User: The target is an ArsR family transcriptional regulator from Alphaproteobacteria, or one domain of it: MTRLTRTFAALSDDTRFALVDKLIRRGELSAGTLAAETEISAPAISRHLRVLREAGVITQRAQGTHRYYAANADALRAIHGWTMDHRAFWSGSLDRLDTLIALDPEGDDR

The starting minibinder is: NKKREKLSKAYKKYKKSRKKVIKIALEIEKEGHPKKKDYKKLLKAMKKHKKAFDKLVDVLNILFVALEEREEEEDDDDDDDD

In silico complex, binder last:
């Protein structure tokens, strides 16, 4: 739960969300390429990438003096699994409670 | 989907609605003998929270769809053992 909370916090910035989306679609990219393509300053890009990496949303690979970043598919699958589990839980819980309360024949779907 | 809804806004709504559900659930637990109207209040808050959760999922789905499209031939569903 704490790990998922940090992941949600990391993705809850429009810039970081867009960076992750780009990394998923483009694959591994350098910080320089990310800065050039997003119109975001190099210091801001570095800070965003650090937040994402520390939350486990992206991975970093060093090659010489360059650093490359990729989306962490395992982290994204964990979020996806969590959303599916919670959707199923809430749908079932809502259906049961709604049925118990709405004994009237004109029940509301919601 | 409505990809223009920002994740930060959807996440705030999700957190707020979750807090409301928890608050009502705790009030019911403290009552000892909660009435049908208390459970209707909980149901209403839970429906609002599910709506906020579904919206959060819709925004996140941009990333899940992108991941699925990228990995289409690999199939990352954990069961790709064949």
């Amino acid at each position: 739960m704490t790990r998922l909370t940090r992941t949600f916090a990391a993705l809850s910035d429009d810039t970081r969300f867009a960076l992750v989306d780009k990394l998923i679609r483009r694959g591994e990219l350098s910080a320089g390429t990310l800065a050039a393509e997003t119109e975001i300053s190099a210091p801001a890009i570095s800070r965003h990438l650090r937040v994402l990496r520390e939350a486990g949303v992206i991975t970093q690979r060093a090659q010489g003096t360059h650093r490359y970043y990729a989306a962490n598919a395992d982290a994204l699958r964990a979020i996806h699994g969590w959303t599916m589990d919670h959707r199923a839980f809430w749908s079932g819980s809502l259906d049961r409670l709604d049925t118990l309360i709405a004994l009237d024949p004109e029940g509301d779907d919601r | 989907n409505k990809k223009r809804e920002k994740l930060s806004k959807a996440y705030k709504k999700y957190k707020k609605s979750r807090k409301k559900v928890i608050k009502i659930a705790l009030e019911i637990e403290k009552e000892g003998h909660p009435k049908k109207k208390d459970y209707k209040k909980l149901l209403k808050a839970m429906k609002k929270h599910k709506k906020a959760f579904d919206k959060l999922v819709d925004v996140l789905n941009i990333l899940f769809v992108a991941l699925e499209e990228r990995e289409e031939e690999e199939d990352d569903d954990d069961d790709d053992d064949d």

Where do they meet?

Model: Binder helix 1 lies against the target's Phe8, Leu11, Ser12 and Phe17. Helix 2 runs along a largely hydrophobic target surface from Ala73 to Ile101, which includes charged Arg87 and Asp98, and also reaches Phe17, Ile24 and Arg25. Every structure and binding effect here is computed, not measured.

User: Take the start as the reference, replacing it whenever a design does better. How does the binder mutation Tyr11→Phe affect binding?

Model: Negligibly, the prediction says, so the reference stays. Without its hydroxyl, this helix 1 ring still rests on target Phe8 but leaves Ser12, apparently at little cost.

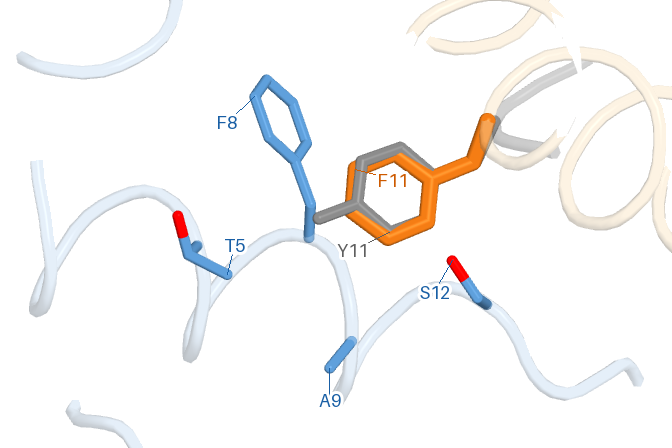
Tyr11→Phe near target Phe8 and Ser12, with the old side chain gray, the new one orange and target residues blue. The close-ups each come from a single predicted structure, whose polar contacts are dashed; a bond that most other predictions lack is treated as absent in the text.

User: Do Lys3→Thr, Arg4→Ala and Lys36→Arg tighten or loosen the modelled complex?

Model: They tighten it, and this becomes the reference. Two previously unengaged helix 1 positions join in: Thr3 meets target Phe17, while Ala4 nestles against Ser12, Asp13 and Asp14, its backbone hydrogen-bonding to Asp14. In helix 2, Arg36 keeps target Ile101 and adds Asp104 and Gly107, though near positively charged Arg110. No one mutation can take the credit.

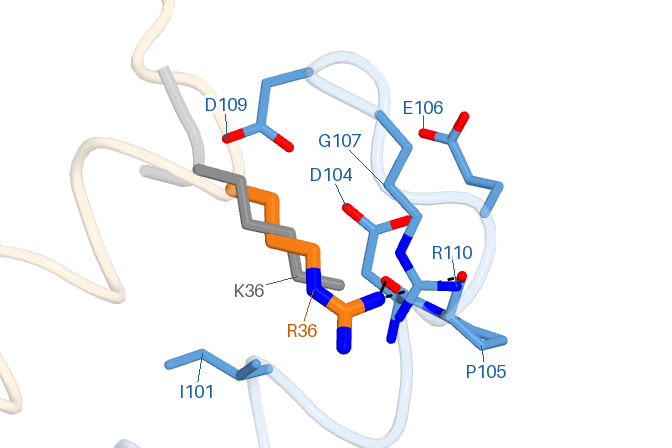
Lys36→Arg near target Ile101, Asp104, Gly107 and Arg110.

User: Is the Leu43→Arg design a stronger binder?

Model: Yes, it is predicted to be stronger and becomes the reference. This helix 2 position keeps target Leu97 and Ile101 and turns a simple contact with Asp98 into a salt bridge. Arginine probably suits this boundary because its hydrocarbon stem covers the hydrophobic residues while its tip pairs with the acid.

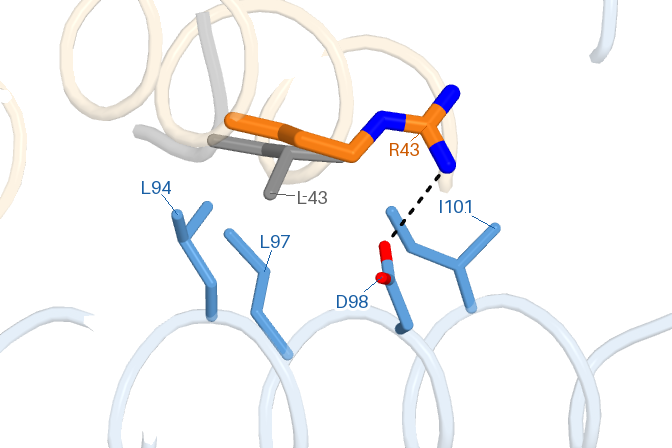
Leu43→Arg near target Leu97, Asp98 and Ile101.

User: What verdict would you give Phe64→Tyr?

Model: Very unfavourable; predicted binding falls sharply. In helix 2, Phe64 touches target Ile79, His80 and Thr83, whereas tyrosine keeps only His80. The site may lack room or a polar partner for the hydroxyl.

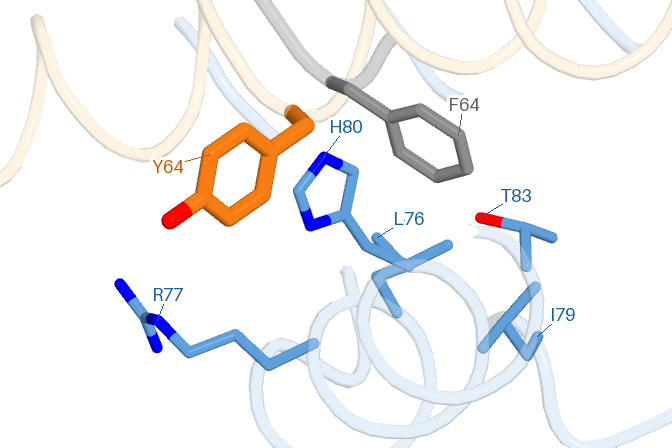
Phe64→Tyr near target Ile79, His80 and Thr83.

User: What is the impact of combining Asn1→Ser, Tyr14→Ser and Phe64→Tyr?

Model: Negative, according to the prediction. Ser1, at the binder's tip, gains a backbone hydrogen bond to target Asp14, but shrinking Tyr14 in helix 1 gives up Trp82 and His86. Tyr64 again holds only His80. The contacts don't clearly explain why the loss is milder than with Tyr64 alone.

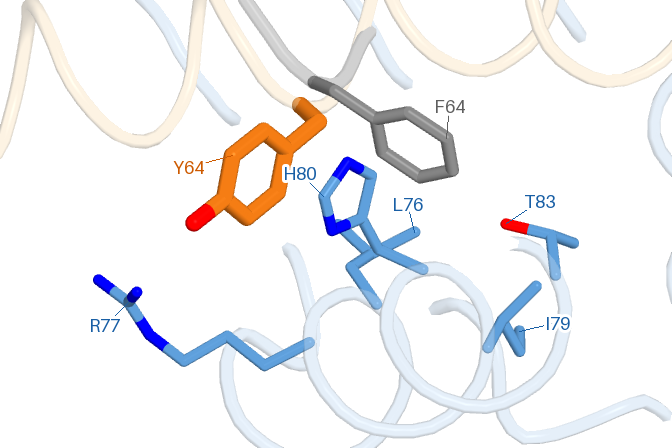
Phe64→Tyr amid target Leu76, Ile79, His80 and Thr83.

User: Is the complex tighter or looser with Lys37→His, Lys40→Arg and Phe53→Leu?

Model: Looser, in the model. Along helix 2, His37 loses a marginal contact with target Asp108, and Arg40 only grazes Ile101. Leu53 retains target His86 and Arg87 but drops Trp82 and Thr83, perhaps because it cannot span what the ring does.

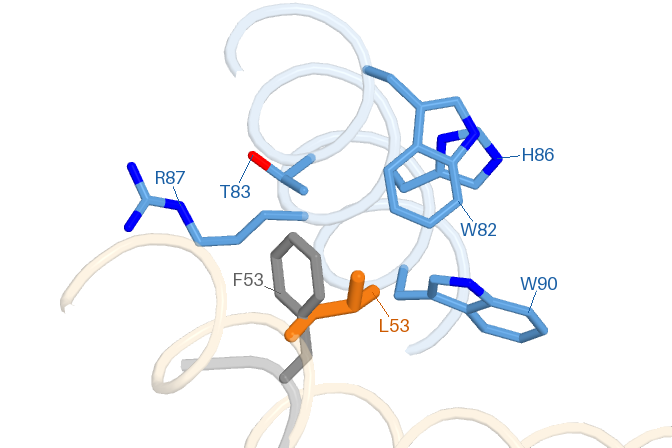
Phe53→Leu near target Trp82, Thr83, His86 and Arg87.

User: Do Glu5→Tyr, Tyr14→Met and Phe53→Met make a stronger binder?

Model: No, it is predicted to be weaker. In helix 1, Tyr5 gains a backbone hydrogen bond to target Asp14 as Ala4 loses its own. Met14 lets go of target His86, and Met53 of Trp82. Flexible methionines may be poor substitutes for flat rings beside these aromatic residues.

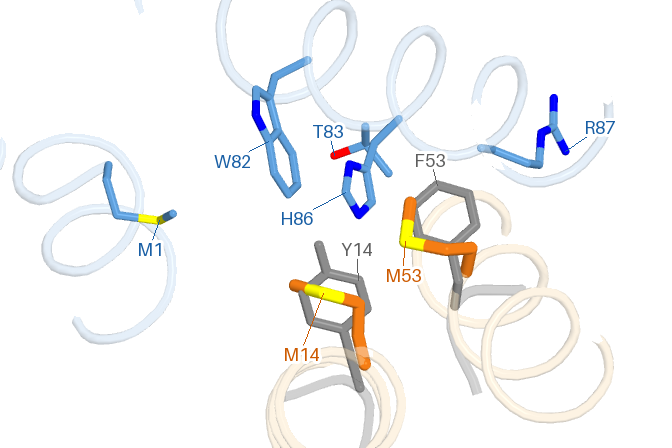
Phe53→Met and Tyr14→Met near target Trp82, Thr83 and His86.

User: What is your verdict on Arg36→Gln, Leu56→Glu and Leu63→Glu?

Model: Strongly unfavourable for predicted binding, and the binder cannot be placed reliably. In the reference, helix 2 sets Leu56 against target Trp82 and Leu63 among Leu11, Phe17, Val20, Asp21 and Ile24. Burying negative charge in such hydrophobic surroundings, especially beside an aspartate, is plausibly costly.

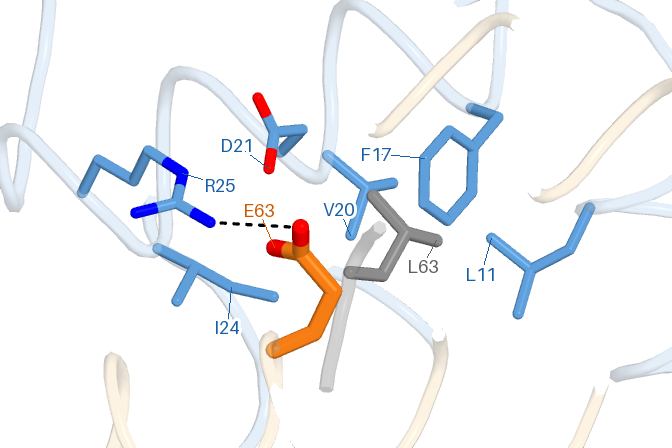
Leu63→Glu near target Leu11, Phe17, Asp21 and Ile24.

User: How would you describe the impact of Ala4→Lys, Leu7→Phe and Arg36→Lys?

Model: Negligible, as computed, so none is kept. Lys4 loses alanine's hold on target Ser12 through Asp14, while Phe7, also in helix 1, adds Phe8 and Ser12. Lys36 trades a hydrogen bond to target Asp104 for contact with Gly107. Gains and losses may cancel.

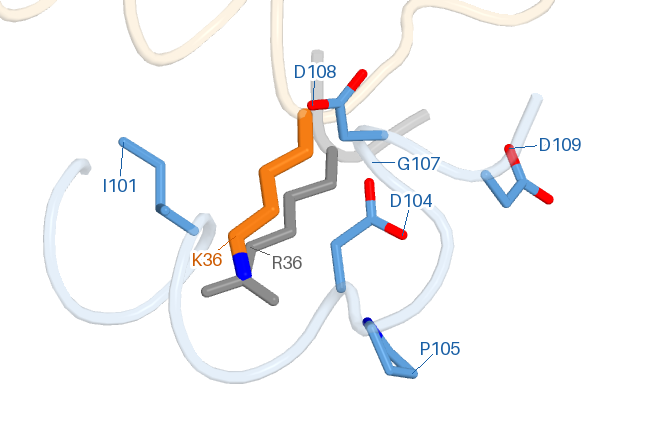
Arg36→Lys near target Ile101, Asp104 and Gly107.

User: Do Lys37→Asn, Lys40→Met and Arg43→Trp tighten or loosen the modelled complex?

Model: They loosen it. Asn37 no longer brushes target Asp108, and Met40 keeps Ile101. Trp43 still covers target Leu97 and Ile101 but cannot form the Asp98 salt bridge, the likeliest cause given the earlier gain from arginine alone.

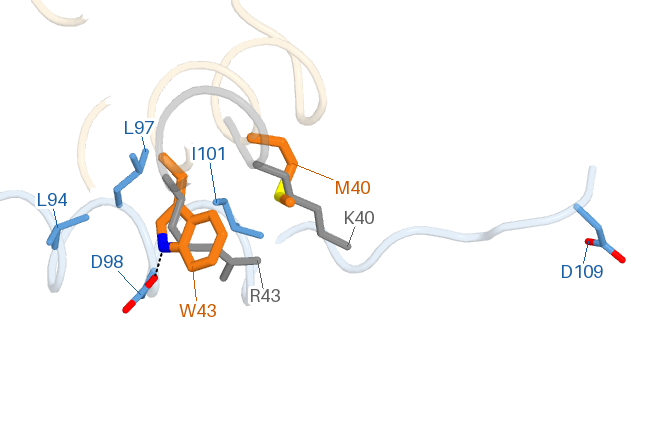
Arg43→Trp and Lys40→Met near target Leu97, Asp98 and Ile101.

User: Is a design with Val21→Ala, Asp54→Glu and Leu56→Phe stronger?

Model: Yes, predicted binding is stronger, making it the reference. Ala21 in helix 1 stays on target Trp90, and Glu54 in helix 2 preserves the salt bridge to Arg87. Phe56 reaches target Phe8 as well as Trp82. Bridging those rings may be what helps, though that mutation isn't isolated.

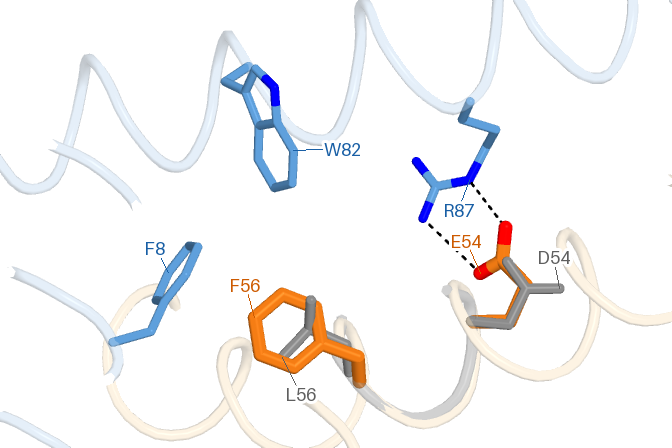
Leu56→Phe and Asp54→Glu near target Phe8, Trp82 and Arg87.

User: How do you judge Ala21→Met, Leu42→Val and Phe53→Leu?

Model: Very unfavourably; predicted binding drops steeply, with no dependable structure to inspect. In the reference, Ala21 meets target Trp90, Leu42 in helix 2 meets Leu97, and Phe53 covers the patch around Trp82. Reshaping them together may spoil the fit.

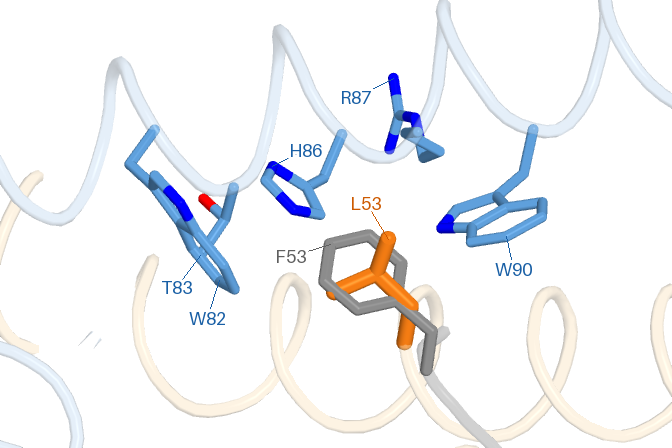
Phe53→Leu near target Trp82, His86 and Trp90.

User: What impact does Leu7→Tyr have?

Model: A large negative one, in the prediction. Tyr7 keeps target Leu11 and Phe17, adds Ser12 and hydrogen-bonds to the backbone of Phe8. However, binder Ala4 loses its bond to target Asp14, and binder Glu5 comes close to that same acid. Since phenylalanine is tolerated in an earlier combination, the hydroxyl may be shifting helix 1 unfavourably.

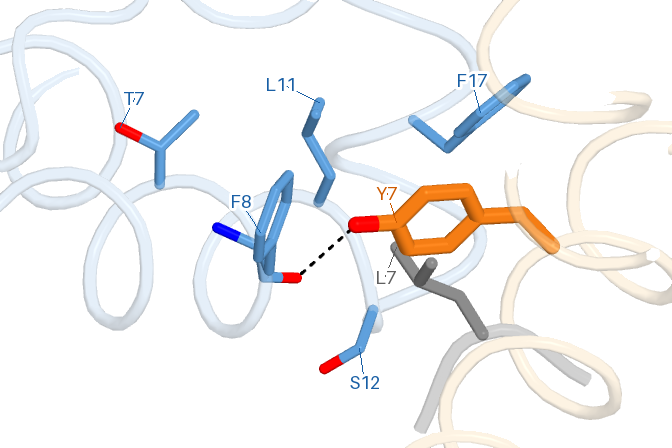
Leu7→Tyr near target Phe8, Leu11, Ser12 and Phe17.

User: Does the complex tighten or loosen with Ser8→Lys, Tyr11→Arg and Leu67→Phe?

Model: The modelled complex tightens, and this becomes the reference. In helix 1, Lys8 makes fuller contact with target Ser12, while Arg11 keeps Phe8 but loses Thr5. In helix 2, Phe67 leaves target Ile24, retains Ala73 and adds Leu76 and Arg77. The broader ring may fill this surface better, but its share of the gain is unknown.

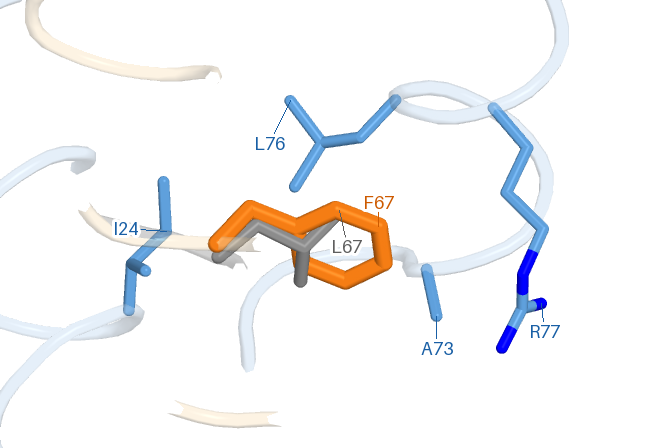
Leu67→Phe near target Ile24, Ala73, Leu76 and Arg77.

User: Is the Arg70→Gln design a stronger binder?

Model: No, it is expected to bind about as well, so Arg70 stays. Both residues hydrogen-bond from helix 2 to the backbone of target Arg25, suggesting the charge is dispensable. Glutamine's added contact with Ile24 and Arg25 brings no clear gain.

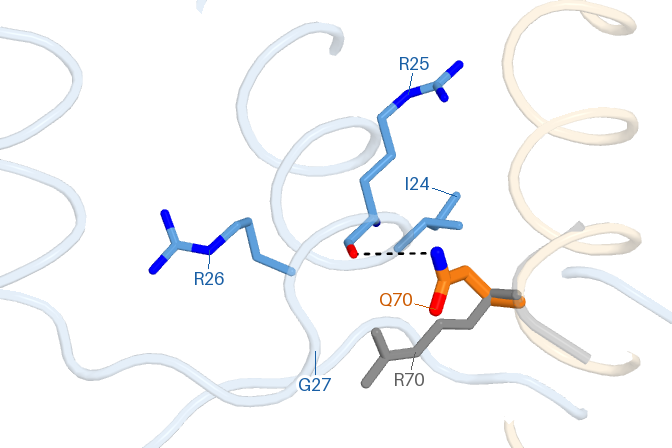
Arg70→Gln near target Ile24 and Arg25.

User: What verdict do Lys40→Ile, Leu42→Ile and Phe53→Ile get?

Model: Highly unfavourable; computed binding plunges and the binder's placement is uncertain. The original residues meet target Ile101, Leu97 and the Trp82 patch, respectively. Isoleucine branches close to the backbone, which may suit both the helix and these contacts poorly.

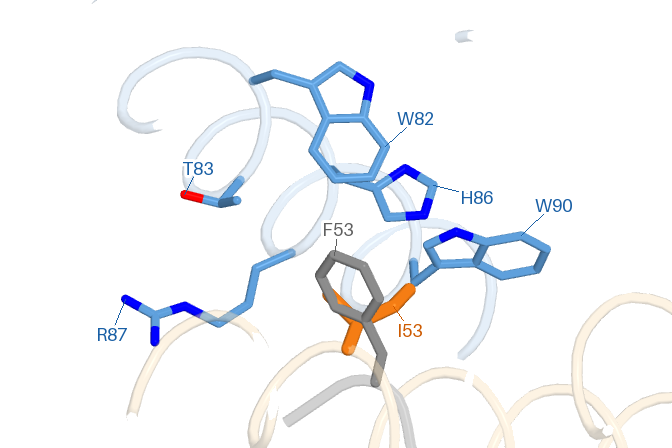
Phe53→Ile near target Trp82, Thr83 and His86.

User: How do Leu7→Gln, Ile62→Val and Leu63→Phe affect binding?

Model: Very negatively, the model suggests. Gln7 exchanges hydrophobic contact with target Leu11 and Phe17 for a hydrogen bond to Ser12. The shorter Val62 in helix 2 also leaves Phe17, while Phe63 keeps leucine's partners. Poorer coverage of target Phe17 is a plausible cause.

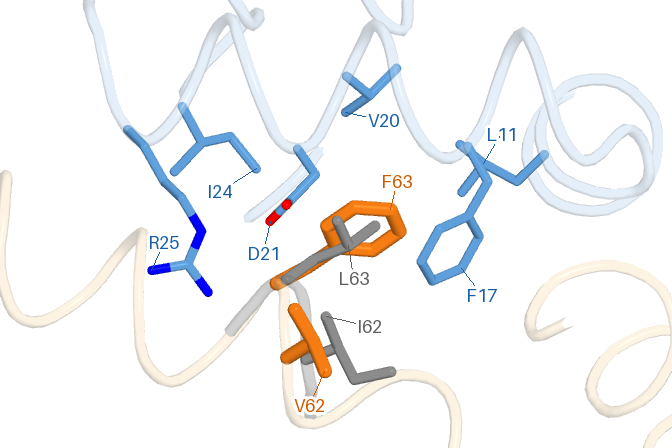
Leu63→Phe and Ile62→Val near target Leu11, Phe17 and Asp21.

User: Do Tyr14→Met, Phe53→Gln and Ile62→Ser tighten or loosen the complex?

Model: They are predicted to loosen it greatly, leaving no trustworthy arrangement. In the reference, both rings lean on target Trp82 and Ile62 on Phe17. Removing the rings and introducing polar groups probably undermines both patches.

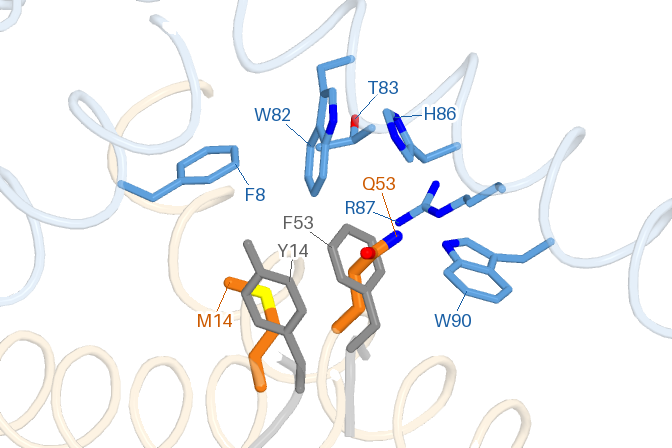
Phe53→Gln and Tyr14→Met near target Trp82, Thr83 and His86.

User: Which design is best overall?

Model: The one carrying Lys3→Thr, Arg4→Ala, Ser8→Lys, Tyr11→Arg, Val21→Ala, Lys36→Arg, Leu43→Arg, Asp54→Glu, Leu56→Phe and Leu67→Phe. It is predicted to bind far better than the start, with a confidently modelled interface. Its sequence is: NKTAEKLKKARKKYKKSRKKAIKIALEIEKEGHPKRKDYKKLRKAMKKHKKAFEKFVDVLNILFVAFEEREEEEDDDDDDDD

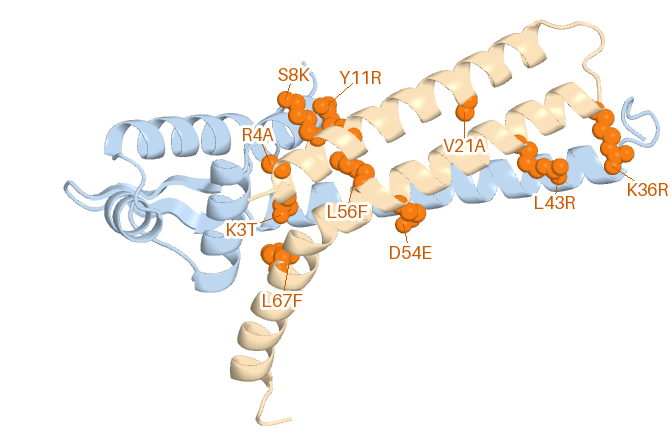
The whole final complex, with the target pale blue, the binder pale orange and side chains that differ from the start as orange spheres.

User: What does this target want from a binder?

Model: The predictions favour a long hydrophobic face with matched charges alongside. On helix 2, that means phenylalanine at 53 and 56 around target Trp82, at 64 against Ile79 and His80, and at 67 against Leu76. Binder Leu7, Ile62 and Leu63 cover target Phe17, and small Ala4 sits close to Asp14. Binder Arg43 pairs with target Asp98, the clearest individual gain, and an acid at 54 pairs with target Arg87.

They disfavour tyrosine at binder positions 7 and 64, each harmful alone. They also argue against glutamate at 56 and 63, smaller residues at 62 and non-aromatic replacements for Phe53, although that evidence comes only from combined mutations.